# Nanobody variants against FabZ

A phenylalanine on a loop of FabZ, the 3-hydroxyacyl-[acyl-carrier-protein] dehydratase, stood out at the site this nanobody covered: CDR1, CDR2 and the framework all gathered around it. The structures and the shifts in binding described here all came from computation, not from measurement.

Target sequence: MDIHAIVKQLPHRYPFLLVDKVIELERNTRIKAIKNVTCNEPYFMGHFPGRPVMPGVLILEALAQAAGLLAFDAMGKVPDENNLYYLVGIDGARFKRPVEPGDQLILAITIDRVRGGIWKFKGLASVGDEVACEAELMCTMRSVGEPDRS

Starting nanobody: QVQLQESGGGLVQPGGSLRLSCAASGFTSNVIADNWVRQAPGEGREWVSSIEWEGGATYYADSVKGRFTIARDNVKNTLYLLMDSLKSDDTAVYYCARTHGRDGGLYLLSLSWGQGTQVTVSS

The predicted pose of the binder on its target:
């Protein structure tokens, strides 16, 4: 799945889109995606001044975007004004090495559980064979545009 | 607007220790990280250390690793730099800076700077 397909499956755009390519996708099971980290990332102007390191919160956001691709694929849906996907929780986040310009971040997501519209994922972000981040992600899909009958 | 105020600088002998403090006041949303940066006379700014807001990960320049420790007290809204085994090369004005998101996101960042505190390492 290339970037042209990804932008149909995610609402995120420059500079918020953090997934460049999908290299593995097993429906209802797992996804593996890529974020290429370059010296031109907009957040490096301030994180840190004189030392570029990808913010940990953006590594988690990249994992959440990969999870969103897996969820939309599993549901057979695309994001639109009536189908919203958003992160509702992160548990057990661990950051094991810095992510810097020149790194290729591999975003591996596995579905752990889906129940009542709540999706739980195991997320692993790696550079080569080294773990950079691991976390559990909890996301929800909600239909918008059906008002309460009140 | 956040206001940052450094303190704890001074004159110290080589091998000595200092603790710098950076008190933050006012309001800042979307805080990403806090930083220490130093500037020696006639030189550019040199990054020293940073601590991430979420998760508290710490980072150090190679020149200070093992000698300096960054810490943050969220209750007092205060950033610290504990400096041990000071050398003459550590002589500089030390600035704290807060990295925060601009309106509308975490991807475009801004820095708020303190006015600096002088550290002089001299025999």
């Amino acid at each position: 799945m290339d970037i042209h397909a990804i932008v149909k499956q995610l609402p995120h755009r420059y500079p918020f889109l953090l997934v460049d390519k999908v290299i593995e996708l097993e429906r209802n099971t797992r996804i593996k995606a890529i974020k290429n980290v370059t010296c031109n990332e907009p957040y490096f102007m301030g994180h840190f001044p004189g030392r570029p390191v990808m913010p940990g919160v953006l590594i988690l956001e990249a994992l959440a975007q990969a999870a969103g691709l897996l969820a939309f694929d599993a549901m057979g849906k695309v994001p639109d004004e009536n189908n919203l996907y958003y992160l509702v929780g992160i548990d057990g986040a661990r950051f094991k090495r810095p992510v810097e310009p020149g790194d290729q971040l591999i975003l591996a997501i596995t579905i752990d559980r889906v129940r009542g519209g709540i999706w739980k994922f195991k997320g692993l972000a790696s550079v080569g064979d080294e773990v950079a981040c691991e976390a559990e992600l909890m996301c929800t899909m909600r239909s918008v545009g059906e008002p309460d009958r009140s | 607007q956040v206001q940052l105020q450094e303190s704890g600088g001074g004159l110290v002998q080589p091998g000595g220790s200092l603790r710098l403090s950076c008190a933050a006041s006012g309001f800042t949303s979307n805080v990403i990280a806090d930083n220490w940066v130093r500037q020696a006379p006639g030189e550019g700014r040199e990054w020293v250390s940073s601590i991430e807001w979420e998760g508290g990960a710490t980072y150090y320049a190679d020149s200070v690793k093992g000698r300096f420790t960054i810490a943050r007290d969220n209750v007092k809204n205060t950033l610290y730099l504990l400096m041990d085994s000071l050398k003459s090369d550590d002589t500089a004005v030390y600035y704290c800076a807060r990295t925060h998101g601009r309106d509308g996101g975490l991807y475009l960042l801004s820095l708020s700077w303190g006015q600096g505190t002088q550290v002089t390492v001299s025999s």

Numbering runs sequentially along each chain, with no antibody scheme. Every change was to the binder, and each variant was built on the best design so far.

## S50->M/Y107->F

Binder S50 in CDR2 lay against that phenylalanine, target F48, while Y107 in CDR3 touched target P15, F16 and L58. Swapped into the starting design, the pair impaired predicted binding. No reliable bound arrangement emerged, and this variant alone could not show which change was responsible.

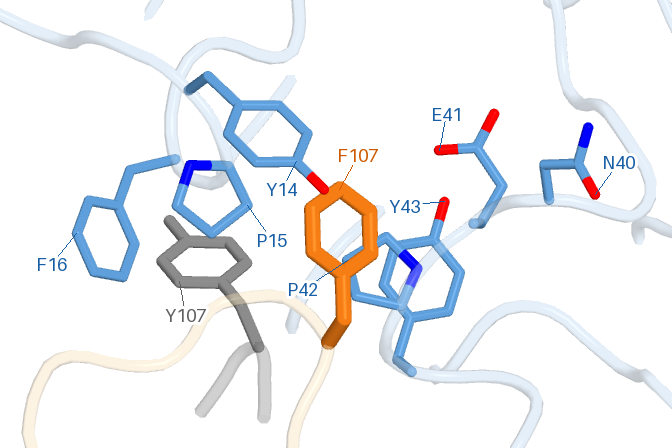
Y107->F near target P15, F16 and Y43, with the old side chain in gray, the new one in orange and target residues in blue. Only one of the repeated predictions is pictured each time, with dashes for its possible hydrogen bonds; only those that persist from model to model count as bonds in the text.

## S50->M

Here only the serine beside target F48 was replaced. The binder bearing S50->M was predicted to stick less well than the starting design, and it could not be placed with confidence. Methionine probably needed more room than the space beside the ring allowed.

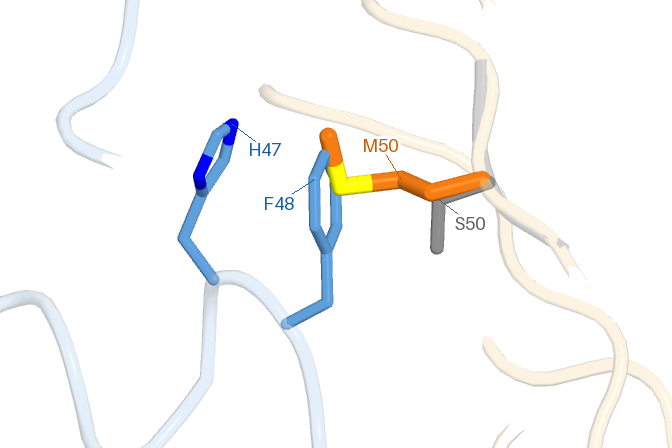
S50->M beside target H47 and F48.

## L111->D

Binder L111 in CDR3 rested on target G46 and P49. With aspartate there, modelled binding moved sharply downward from the start. The new contacts were uncertain, but burying a carboxylate against glycine and proline would likely strip away its water without supplying a countercharge.

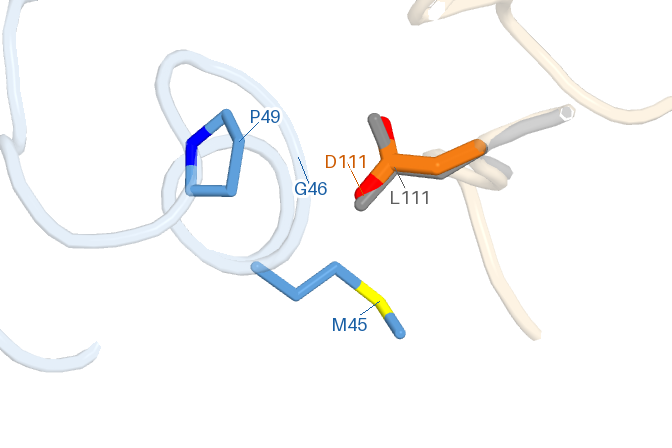
L111->D with target M45, G46 and P49.

## Y107->F

This change removed only the hydroxyl from the binder tyrosine that met target P15, F16 and L58. It rendered the binder more potent in the prediction and was carried forward. F107 kept those partners and added target L18, while binder E52 shifted its packing from target H47 to F48. This nonpolar patch apparently preferred a ring without a polar tip. The earlier pair's loss therefore pointed to S50->M.

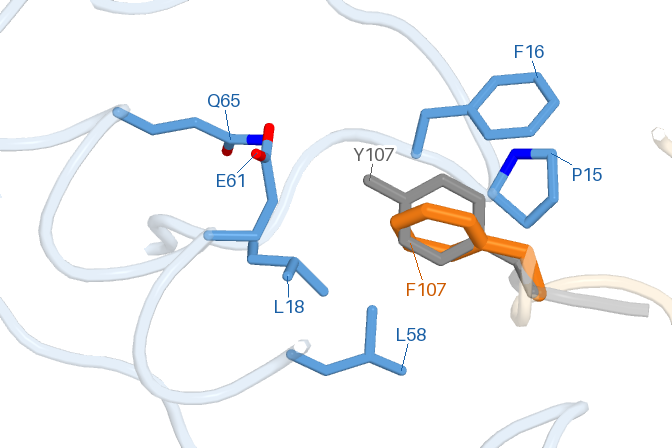
Y107->F among target P15, F16, L18 and L58.

## E52->L/T99->H

Binder E52 in CDR2 hydrogen-bonded to target H47 and leaned on F48, and T99 in CDR3 hydrogen-bonded to the backbone of target G46. The variant's computed affinity came out far behind the best design so far. It yielded no trustworthy complex. Leucine cannot make glutamate's side-chain hydrogen bonds and histidine is bulkier than threonine, so either change could have done the damage.

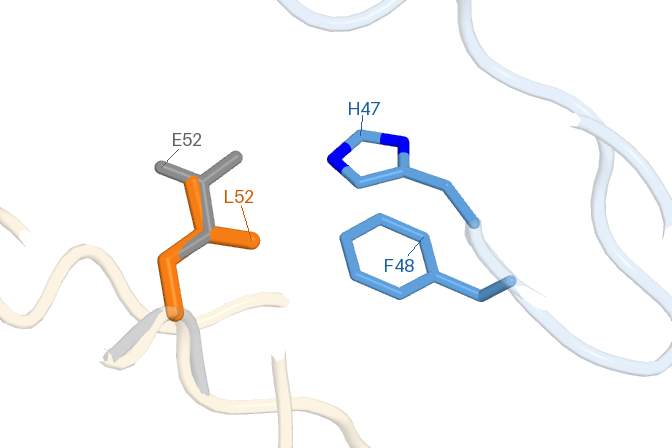
E52->L next to target H47 and F48.

## Y59->I/L109->W

Binder Y59 in CDR2 touched target F48, and L109 in CDR3 lay against target Y43 and G46. Introduced into the best design so far, these changes severely impaired predicted binding. The binder's placement became unclear. Losing an aromatic neighbour of F48, crowding the target helix with tryptophan, or both may have been the cause.

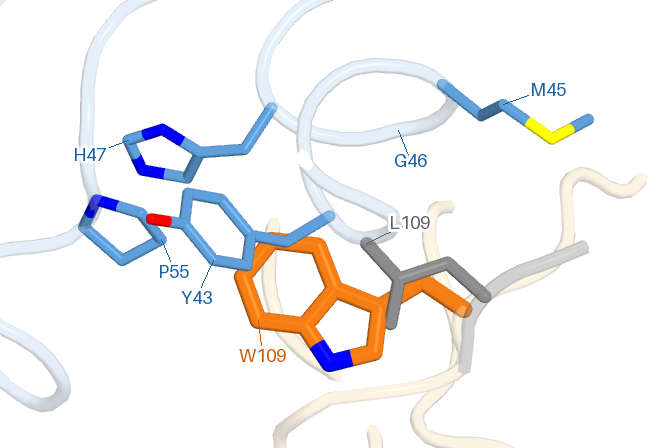
L109->W with target Y43, G46 and H47.

## S110->L

Binder S110 in CDR3 only grazed target M45. With leucine there, the binder was expected to hold the target less well than the best design so far. L110 still only brushed M45. Nearby, binder F107 and L109 gained backbone hydrogen bonds and L108 reached M45, but binder W47 lost target G50 and E52 lost F48. The leucine may have shifted the interface while burying little of itself.

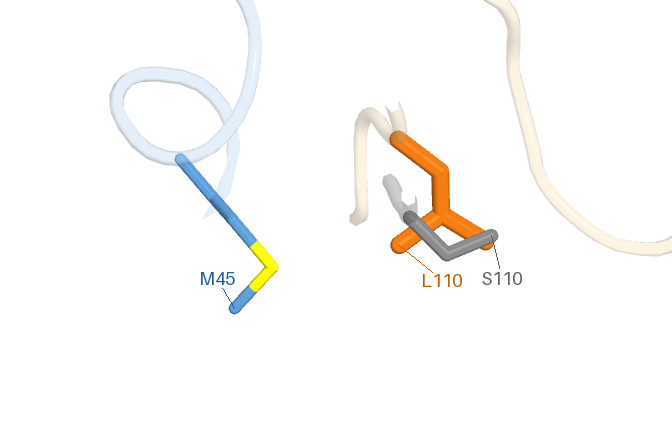
S110->L near target M45.

## L108->P

Binder L108 in CDR3 made only glancing contact with target P15 and P42. After the change to proline, modelled binding fell far below the best design so far, and no dependable pose remained. Since the leucine touched so little, the likelier cause was the backbone: proline restricts its angles and could have distorted the loop between F107 and L109.

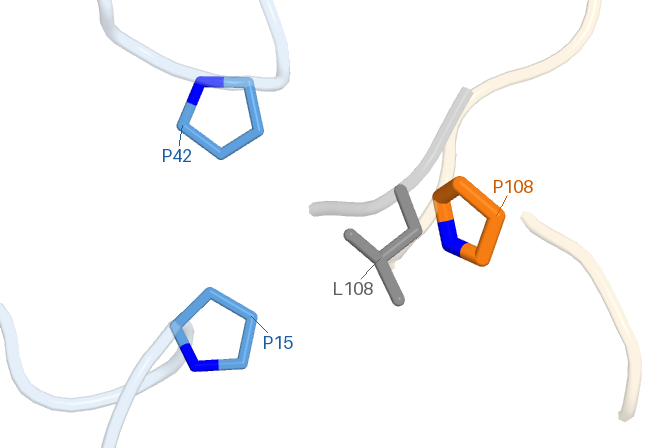
L108->P beside target P15 and P42.

## T99->L/S110->F

Binder T99 sat against target G46 and hydrogen-bonded to its backbone, while S110 skimmed target M45. The pair left the binder far less potent, by prediction, than the best design so far. Its contacts could not be assigned. Loss of the threonine hydroxyl was a plausible cause, though the bulky ring at 110 may also have contributed.

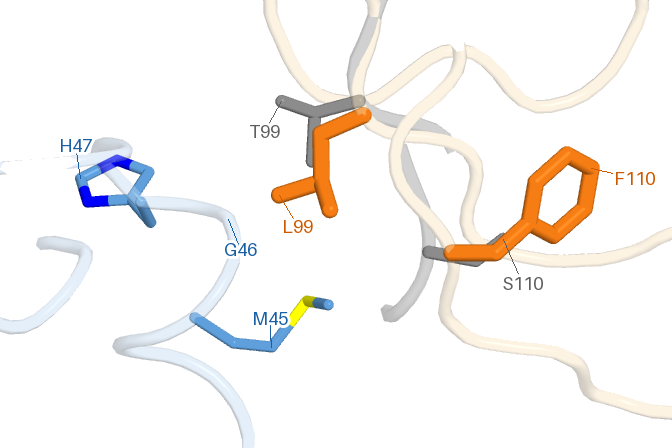
T99->L/S110->F with target M45, G46 and H47.

## G55->I

Binder G55 in CDR2 had no lasting contact with the target. The predicted affinity of the isoleucine variant came out ahead of the best design so far, and the change was kept. I55 reached target G56 and F95, probably covering surface that glycine had left unused. Binder E52 traded its hydrogen bond to target H47 for one to the G56 backbone and settled against H47 and P55, while F107 lost touch with target L18.

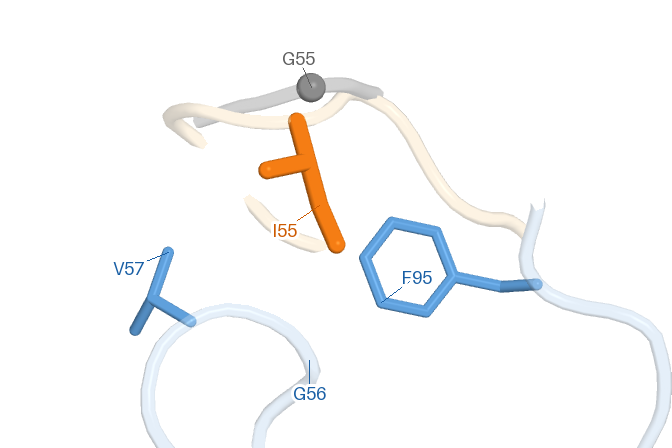
G55->I with target G56, V57 and F95.

## G105->S/L106->A

In CDR3, binder G105 made no consistent contact, and L106 lay on target L58. Swapped into the best design so far, the pair boosted predicted binding, and both changes were carried forward. S105 still had no regular partner, and A106 still met L58. Binder V37 gained target P49, and F107 regained target L18 while losing P42. The loop may have seated better, but the contacts gave no clear explanation, and neither change was tried alone.

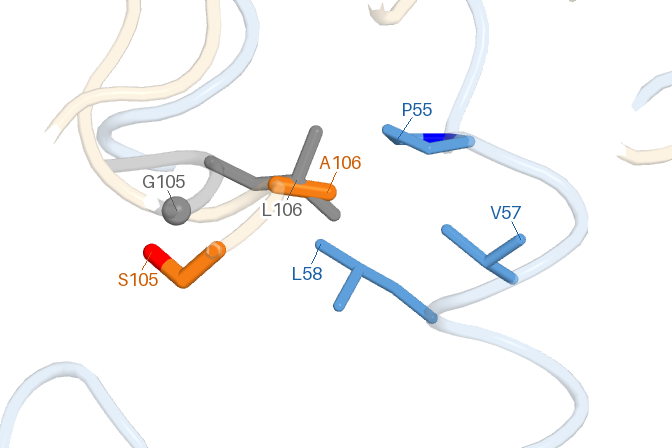
G105->S/L106->A near target P55, V57 and L58.

## I55->T/F107->N

Binder I55 touched target G56 and F95. F107 sat among target P15, F16, L18 and L58, its backbone hydrogen-bonded to that of Y43. The binder bearing both changes was predicted to stick less well than the best design so far. Most contacts survived, although N107 did not reach L18, and binder E52 left F48 and recovered its hydrogen bond to H47. Smaller, more polar side chains probably suited these nonpolar surfaces less, but their separate costs were unknown.

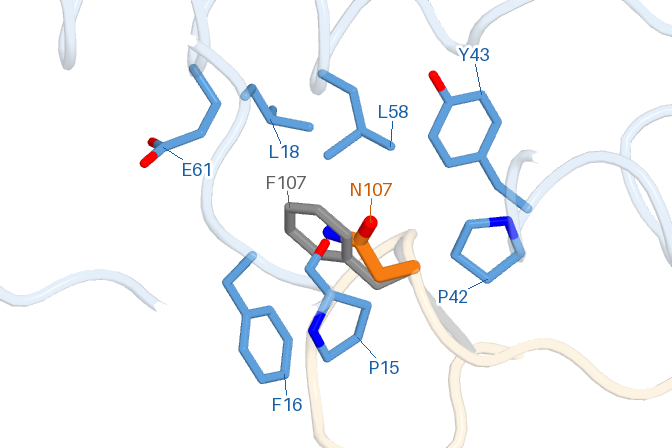
F107->N among target P15, F16, L18, Y43 and L58.

## L111->A

Binder L111 still rested on target G46 and P49. With alanine there, modelled binding moved neither clearly up nor down, and the best design so far kept its leucine. A111 scarcely reached P49, and binder V37 lost it, while T99 gained target H47 and L109 exchanged packing on G46 for a backbone hydrogen bond. Leucine's bulk thus seemed dispensable, suggesting that charge had been the trouble with aspartate.

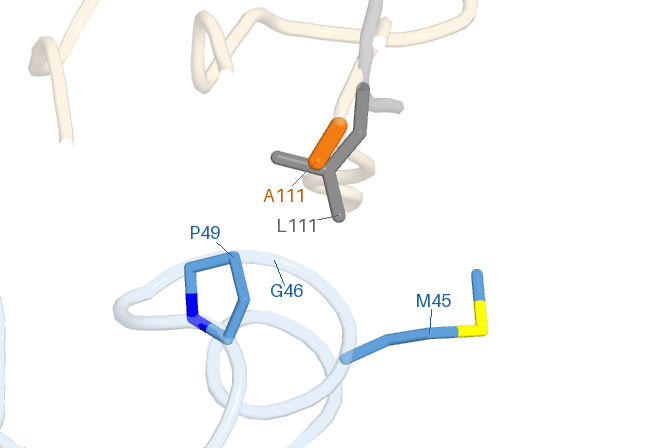
L111->A with target M45, G46 and P49.

## A33->M/I55->T

Binder A33 in CDR1 lay against target F48, and I55 against target G56 and F95. Together, the changes rendered the binder far less potent in the prediction than the best design so far. No convincing complex was obtained. Methionine may have crowded F48, as suspected at position 50, though threonine's share could not be separated.

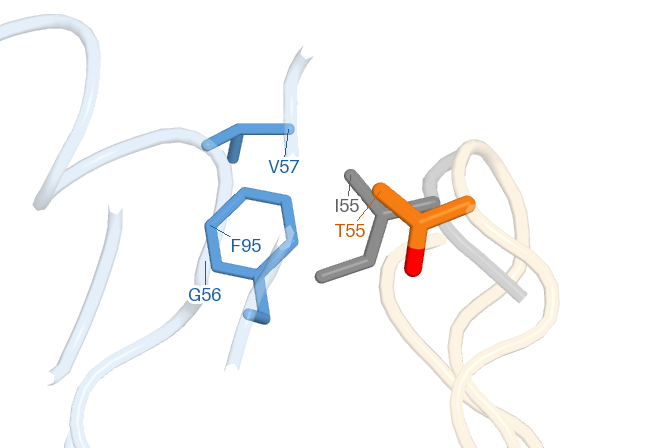
I55->T with target G56, V57 and F95.

## S110->L in a different background

By now, binder S110 had no persistent target contact. The computed affinity of the leucine variant came out behind the best design so far. L110 found no partner either, while binder I55 lost target G56 and L109 lost G46. As before, the cost appeared to be indirect.

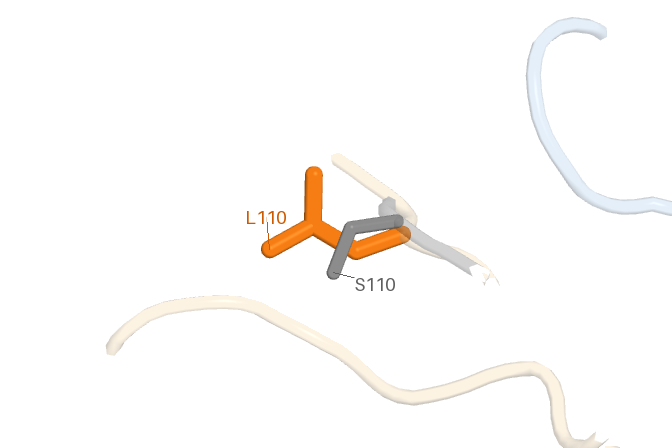
S110->L, with no target residue close enough to be drawn.

## What FabZ wants from a binder

The best design overall carried G55->I/G105->S/L106->A/Y107->F. Its predicted binding was far better than that of the start, with moderate confidence in the modelled interface.

Final sequence: QVQLQESGGGLVQPGGSLRLSCAASGFTSNVIADNWVRQAPGEGREWVSSIEWEIGATYYADSVKGRFTIARDNVKNTLYLLMDSLKSDDTAVYYCARTHGRDGSAFLLSLSWGQGTQVTVSS

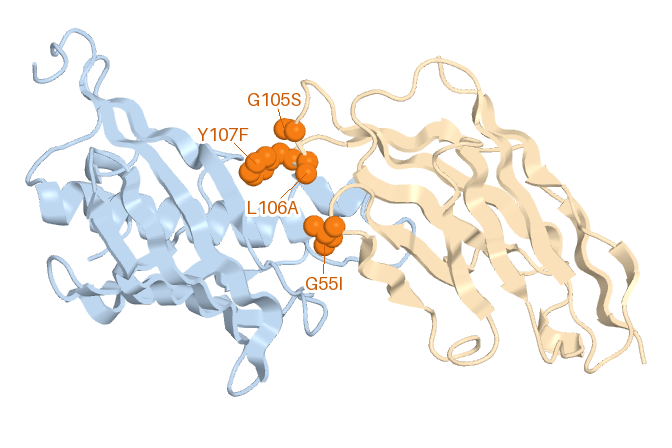
The whole final complex, with the target in pale blue, the binder in pale orange and the side chains that differ from the start as orange spheres.

The predictions favored a close fit around target F48, with small binder residues at 33 and 50 and the aromatic W47 and Y59 alongside. Binder N35, V37, L111 and W113 surrounded target P49, and position 111 accepted either leucine or alanine. Binder E52 and T99 supplied hydrogen bonds to the backbones of target G56 and G46, although neither was changed alone.

They also favored nonpolar side chains on nonpolar surfaces: phenylalanine at 107 against target P15, F16, L18 and L58, isoleucine at 55 against G56 and F95, and the retained leucine at 109 against Y43 and G46. Serine at 105 and alanine at 106 were preferred as a pair.

The predictions weighed against methionine at 50, aspartate at 111, proline at 108 and leucine at 110. With less certainty, because these came only in pairs, they also disfavored added bulk at 33, 99 and 109, and small polar side chains at 55 and 107.